# Minibinder variants against an Actinomycetota NB-ARC domain-containing protein

The starting design was a 94-residue helical minibinder modelled against an NB-ARC domain-containing protein from Actinomycetota, possibly a single domain of it. All structures and outcomes here were computed, and none was measured.

Target sequence: MEYLKLLSELKKIKSDKSFIIAIDGPAGSGKTTLAQKLVNDLSDAQVIHMDDLYDGWNDPLSAKLTARVISQLFQPFIIQLPVKYQCFNWKLNRFDVMKSVYQSKYLIVEGVGSGQRSFSEYLNRLIWIQIDPQVGFDRVIARDGEQVRNEMLKFLVDQNNHFLAELTKIRADYTLEGAP

Starting design: SKSPEELLKEFVKIAEELKEEGMTPEIEAKLAEVFRSLGLDEEFERVIALKKESTTQEMVRLVIALFVYGLWEAFGVSLEEGLKIKTALRERLR

Predicted complex (target, then binder):
Amino acid sequence: MEYLKLLSELKKIKSDKSFIIAIDGPAGSGKTTLAQKLVNDLSDAQVIHMDDLYDGWNDPLSAKLTARVISQLFQPFIIQLPVKYQCFNWKLNRFDVMKSVYQSKYLIVEGVGSGQRSFSEYLNRLIWIQIDPQVGFDRVIARDGEQVRNEMLKFLVDQNNHFLAELTKIRADYTLEGAP
Amino acid sequence: SKSPEELLKEFVKIAEELKEEGMTPEIEAKLAEVFRSLGLDEEFERVIALKKESTTQEMVRLVIALFVYGLWEAFGVSLEEGLKIKTALRERLR
Repeated sequence: MEYLKLLSELKKIKSDKSFIIAIDGPAGSGKTTLAQKLVNDLSDAQVIHMDDLYDGWNDPLSAKLTARVISQLFQPFIIQLPVKYQCFNWKLNRFDVMKSVYQSKYLIVEGVGSGQRSFSEYLNRLIWIQIDPQVGFDRVIARDGEQVRNEMLKFLVDQNNHFLAELTKIRADYTLEGAP
Repeated sequence: SKSPEELLKEFVKIAEELKEEGMTPEIEAKLAEVFRSLGLDEEFERVIALKKESTTQEMVRLVIALFVYGLWEAFGVSLEEGLKIKTALRERLR
């Protein structure tokens, strides 16, 4: 599916309620780039990054992540309460600040694990970005540097197991190819 | 071989039984046959591996998703047509 067709399909959906979109796919697949394009091209949209929600490298795709995202983000957002979530500081290697999220027409959640089954009742659409895992890995190393290589190798195993167990690609509503 | 329409009718009958009765061995065997005909044996094994941690409604949603994925892959049904079928099945089997 091409981006302009995806954008057209999303704009066709009429809702009185906020519309929550997950963008999932392998690390380095271009999820952040797609999310930014959608924010630019949709009126009243914002993006939340899973990278800010993980507990660093400590079992990032854990049940603790799942519970935290549901309680701090999805549940208050859908009942139109003010949203405050813990944001992970990668320099300090700990949760540092609370970030506020206000109501918007579109809420985009992008990152590995954003499309997990436990989030399905909150998500209106799930987008999968398909990419060669080696291409994705190389992009992450180029972006974040060689010092993350060992942690990223461990994360790739966790991510592959997660996608198989959660059937994320199969459950996606839209599939895009990750461009170089 | 069976048309996408014939497979859809067969799947809907089994999914209605799943909704009413849960994932019994008989229903699992019927679904296994459908997914085998779509070339999705391994994927169905992964769905069944979630059985003990899933409600019946979650299992219904999972088999709908896998079936529509099979229509996309095996018959080249468009993503738009598949999404319409998925939406209709979710509503029918709610």

On binder helix 3, E43 lay against target I170, R46 against target L164 and L167, and L50 against target R117, which also formed a salt bridge with binder E53. Helix 4 placed L62 on target R171, and L66 and Y69 on target I170. Helix 5 reached the target's N-terminus through L79 and E80, and target residues R171, D173 and Y174 through L83 and K86.

## Helices 5 and 3: the target's N-terminus and residues 164–175

The first design carried E80L. Binder E80 had leaned on target K5 and formed a salt bridge with it, while sitting near the like-charged target E9. Compared with the start, E80L was predicted to bind more strongly, and it was carried forward. The leucine packed against target M1, K5, E9 and Y174. Broader nonpolar contact and relief from charge repulsion probably outweighed the lost salt bridge.

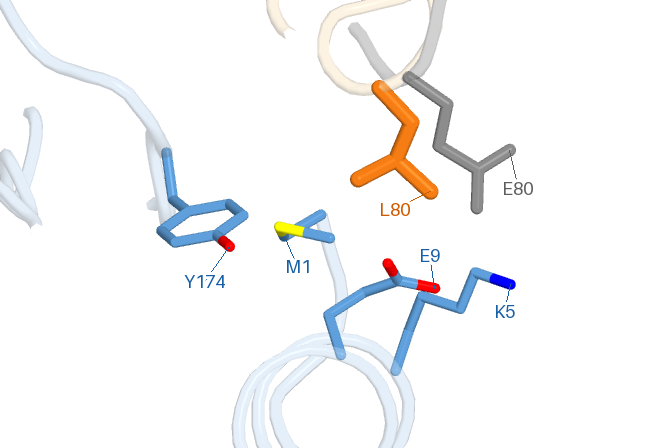
E80L, with the old side chain in gray, the new one in orange and target M1, K5, E9 and Y174 in blue. Only one of the repeated predictions is pictured each time, with dashes for its possible hydrogen bonds; only those that persist from model to model count as bonds in the text.

K86Y replaced the lysine that paired with target D173. The mutation greatly weakened predicted binding and was dropped. The variant could not be placed reliably on the target, but a likely cause was that a bulky, neutral ring cannot supply the positive charge for that salt bridge.

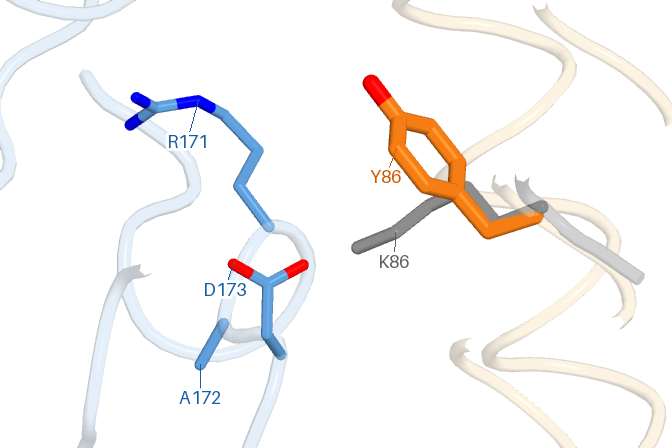
K86Y laid onto the earlier design's pose, with target R171, A172 and D173.

On helix 3, R46F changed the arginine lying across target L164 and L167. With phenylalanine swapped in, the design ended up a far weaker predicted binder than the best design so far. Its position was uncertain, so the contacts offered no explanation. Neighbouring leucines alone did not make this a good site for an aromatic ring.

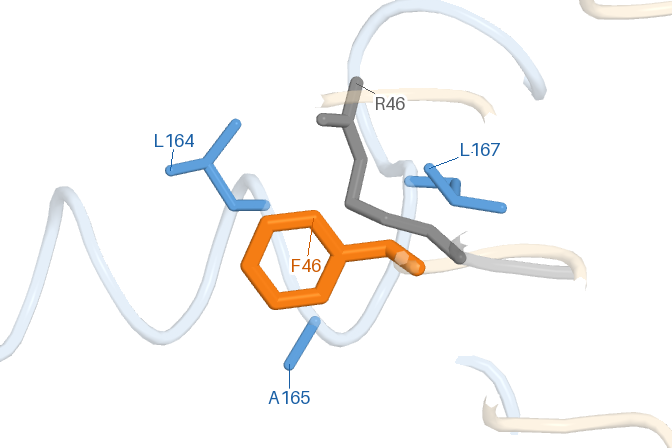
R46F beside target L164, A165 and L167.

L83R put a charge where leucine had rested on target D173 and Y174. The computed verdict was a severely impaired binder. No dependable arrangement emerged. Arginine might have paired with D173, but its long, charged side chain may have been hard to accommodate with target R125 also nearby.

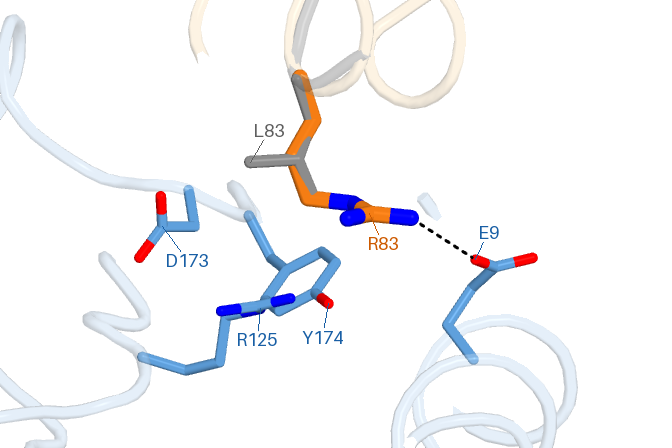
L83R with target E9, R125, D173 and Y174.

L80D exchanged the leucine covering target M1, K5, E9 and Y174 for a short acid. The predicted consequence for complex formation was a loss, and leucine stayed. The binding mode was unresolved, though aspartate plausibly gave up nonpolar contact and returned a negative charge to the vicinity of E9.

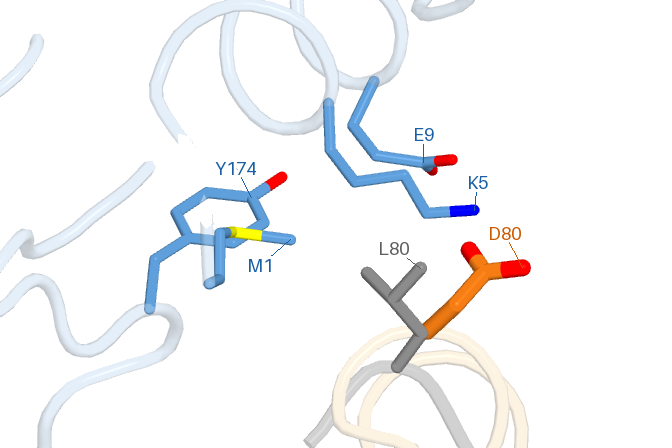
L80D with target M1, K5, E9 and Y174.

R46S shortened the side chain that reached target L164 and L167. Against the best design so far, its predicted binding was far weaker. The complex had no trustworthy geometry, but serine was probably too short to reach the leucines. Together with R46F, this suggested a need for arginine's flexible length, its charge, or both.

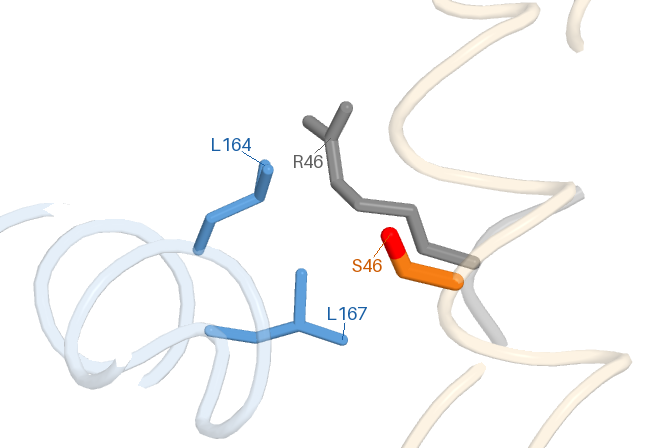
R46S beside target L164 and L167.

L83I substituted an isomer for the leucine on target D173 and Y174. It sharply reduced modelled binding and was not kept. No clear placement was available to explain so large an effect. Isoleucine branches closer to the backbone and favors helices less, either of which could have disturbed the fit.

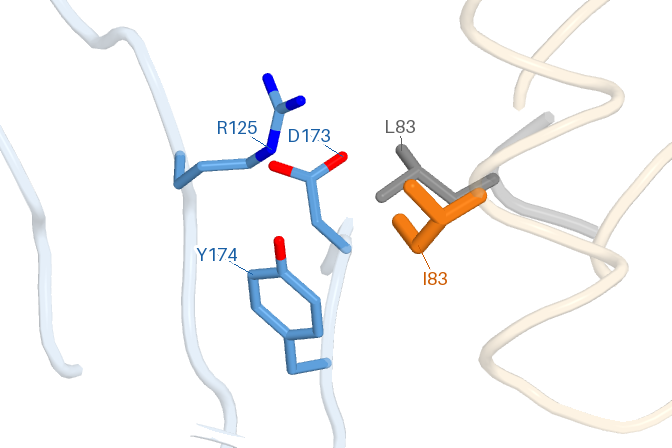
L83I with target R125, D173 and Y174.

L79D altered a leucine that touched target T175 in the E80L design. With aspartate there, the design became a stronger predicted binder, making L79D/E80L the best design so far. Binder D79 hydrogen-bonded to the backbone of T175. Binder L83 also gained contact with target R125, while binder L80 lost target Y174. The gain may have come from giving the target strand's backbone a polar partner, which a leucine side chain cannot be.

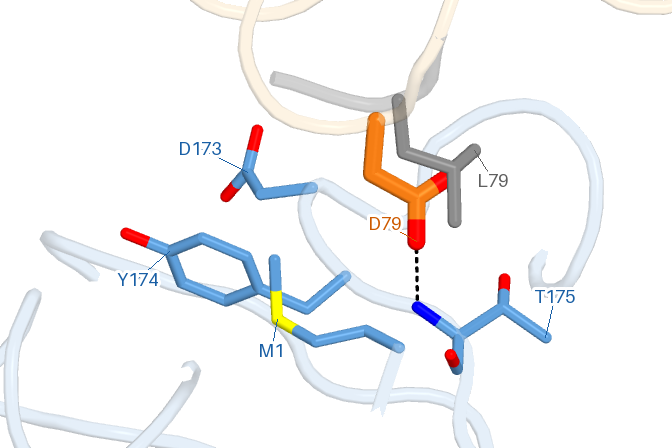
L79D with target M1, D173, Y174 and T175.

## Helices 4 and 5: around target I170, R171 and K5

Y69L removed the helix 4 ring that lay on target I170. The prediction was of a badly impaired binder, and tyrosine was retained. The variant had no well-defined position on the target. Hydrophobic character alone was apparently insufficient, perhaps because leucine lacks the reach and flat face of the ring.

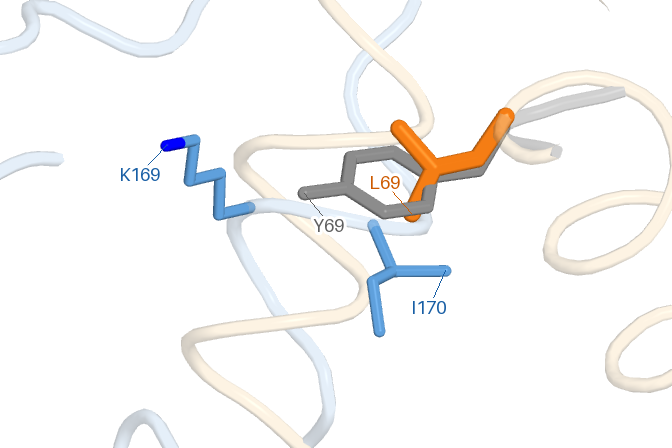
Y69L laid onto the earlier design's pose, with target K169 and I170.

L80K placed a positive charge where leucine contacted target M1, K5 and E9. For complex formation, the computed result was a large loss. The lysine sat near target K12, another positive charge. Binder D79 picked up target M1, but binder L83 lost target R125 and binder K86 lost its hydrogen bond to the target R171 backbone. Repulsion and reduced packing may have shifted helix 5.

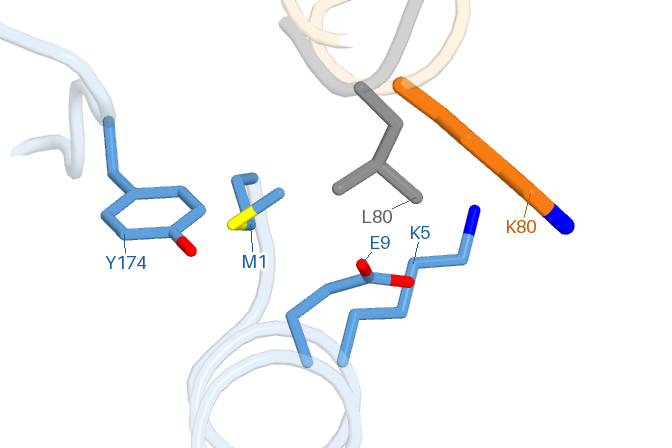
L80K with target M1, K5, E9 and Y174.

L62Q changed a leucine that only grazed target R117, L167 and R171. Relative to the best design so far, it was predicted to bind far more weakly. Its placement was doubtful, and the leucine's light contacts did not account for the size of the drop. A polar amide may have been costly to bury there.

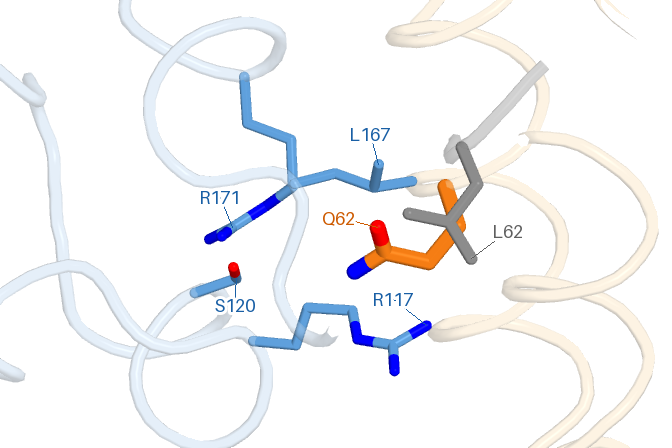
L62Q with target R117, S120, L167 and R171.

A65L enlarged the alanine that sat against target R171. This weakened predicted binding by a wide margin, so alanine stayed. No convincing complex was obtained. There may have been room for little more than a methyl group, with leucine holding helix 4 away from the target.

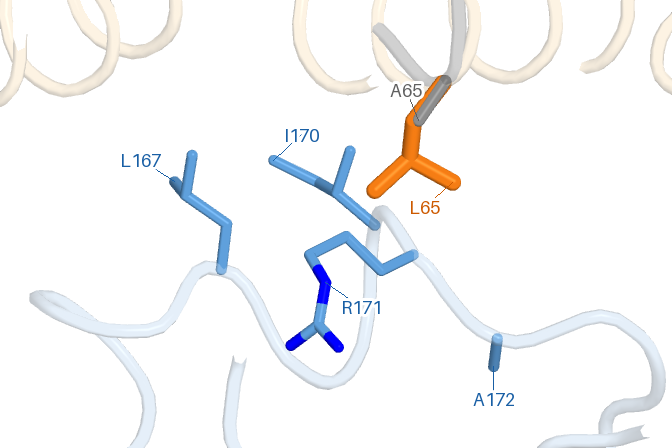
A65L laid onto the earlier design's pose, with target L167, I170, R171 and A172.

## The periphery and the contacts at target I170 and D173

W72K replaced a helix 4 tryptophan that had no consistent contact with the target. With lysine swapped in, the design ended up a far stronger predicted binder, and W72K/L79D/E80L became the best design so far. The lysine only brushed target A172 and D173, while binder D79 and L80 both gained packing against target Y174. Positive charge near D173 may have helped, or removing the bulky ring may have let helix 5 settle. The direct contacts alone did not explain the gain.

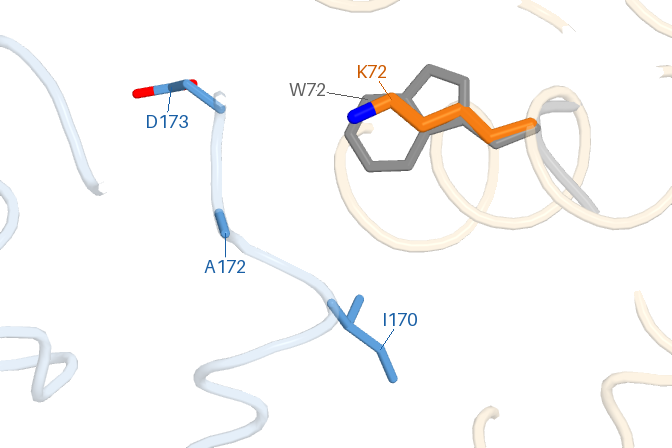
W72K with target I170, A172 and D173.

E20K reversed a charge on helix 1, where the glutamate made no lasting target contact. The computed verdict was a roughly equivalent binder, and the mutation was not adopted. The lysine did not engage the target either, which probably explained the tolerance.

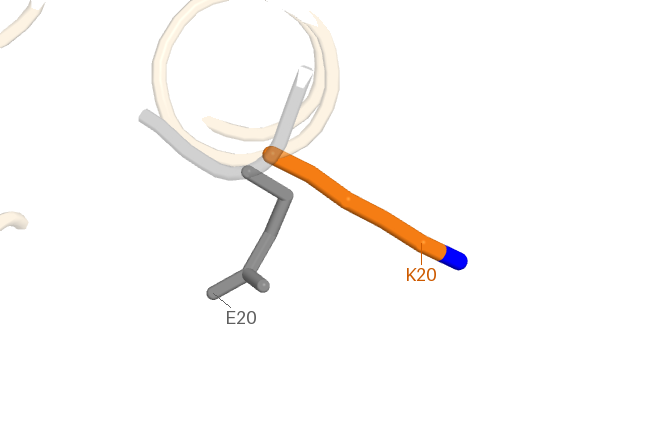
E20K, with no target residue close enough to draw.

Y69D put an acid in place of the tyrosine on target I170. The modelled effect on complex formation was a heavy loss. Aspartate still touched I170, but binder A65 lost target R171, binder D79 lost target Y174 and binder L80 lost target K5. A small, charged group is a poor partner for isoleucine and, as Y69L also suggested, the ring may have helped seat the wider interface.

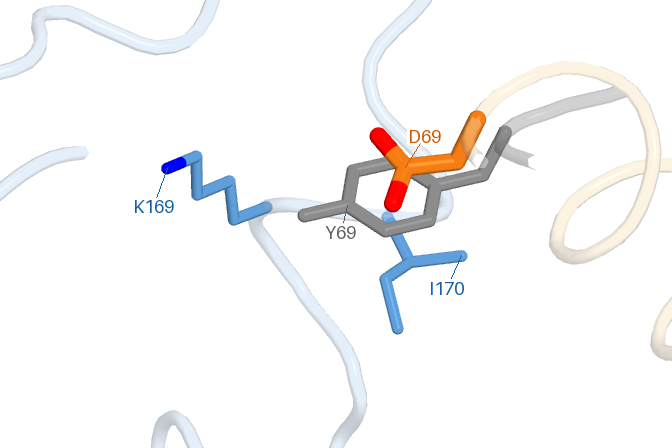
Y69D beside target K169 and I170.

L40V trimmed a helix 3 leucine that had no regular partner on the target. Set against the best design so far, its predicted binding was about the same, and leucine was kept. Valine likewise stayed out of the interface, and the binder seemed to absorb the smaller side chain.

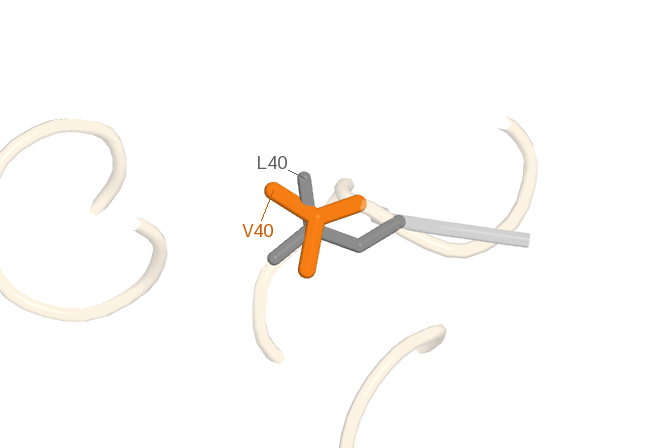
L40V, with no target residue near enough to show.

L83Y introduced a ring where leucine now packed against target R125, D173 and Y174. It left predicted binding essentially unchanged and was not carried forward. The tyrosine touched R125 and D173 and hydrogen-bonded to R125, while binder K72 gained a hydrogen bond to the D173 backbone. These bonds may have offset the lost contact with Y174.

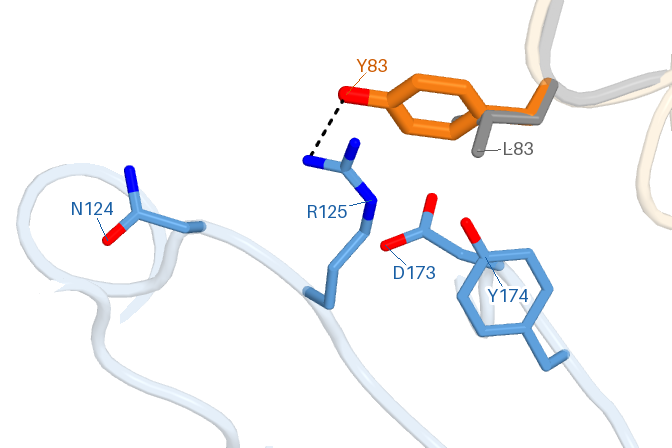
L83Y with target N124, R125, D173 and Y174.

## The whole interface

The best design overall was W72K/L79D/E80L. It was predicted to bind far more strongly than the start, with a confidently modelled interface.

Final design: SKSPEELLKEFVKIAEELKEEGMTPEIEAKLAEVFRSLGLDEEFERVIALKKESTTQEMVRLVIALFVYGLKEAFGVSDLEGLKIKTALRERLR

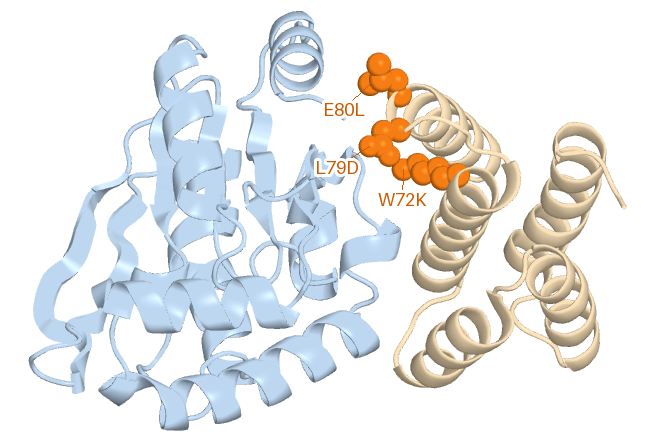
The final complex, with the target in pale blue, the binder in pale orange and side chains that differ from the start as orange spheres.

On binder helix 5, the predictions favored aspartate at 79 to bond with the target T175 backbone, leucine at 80 against the target's N-terminus and Y174, leucine or tyrosine at 83, and lysine at 86 to pair with target D173. On helix 4, they favored leucine at 62, a small alanine at 65 against target R171, tyrosine at 69 over target I170, and lysine over tryptophan at 72. On helix 3, they favored arginine at 46 across target L164 and L167. Binder E43, L50, E53 and L66 also contacted the target but were never varied.

The predictions argued against either charge at binder position 80, arginine or isoleucine at 83, a polar residue at 62 and added bulk at 65. They also disfavored giving up the ring at 69 or the long, positively charged side chains at 46 and 86.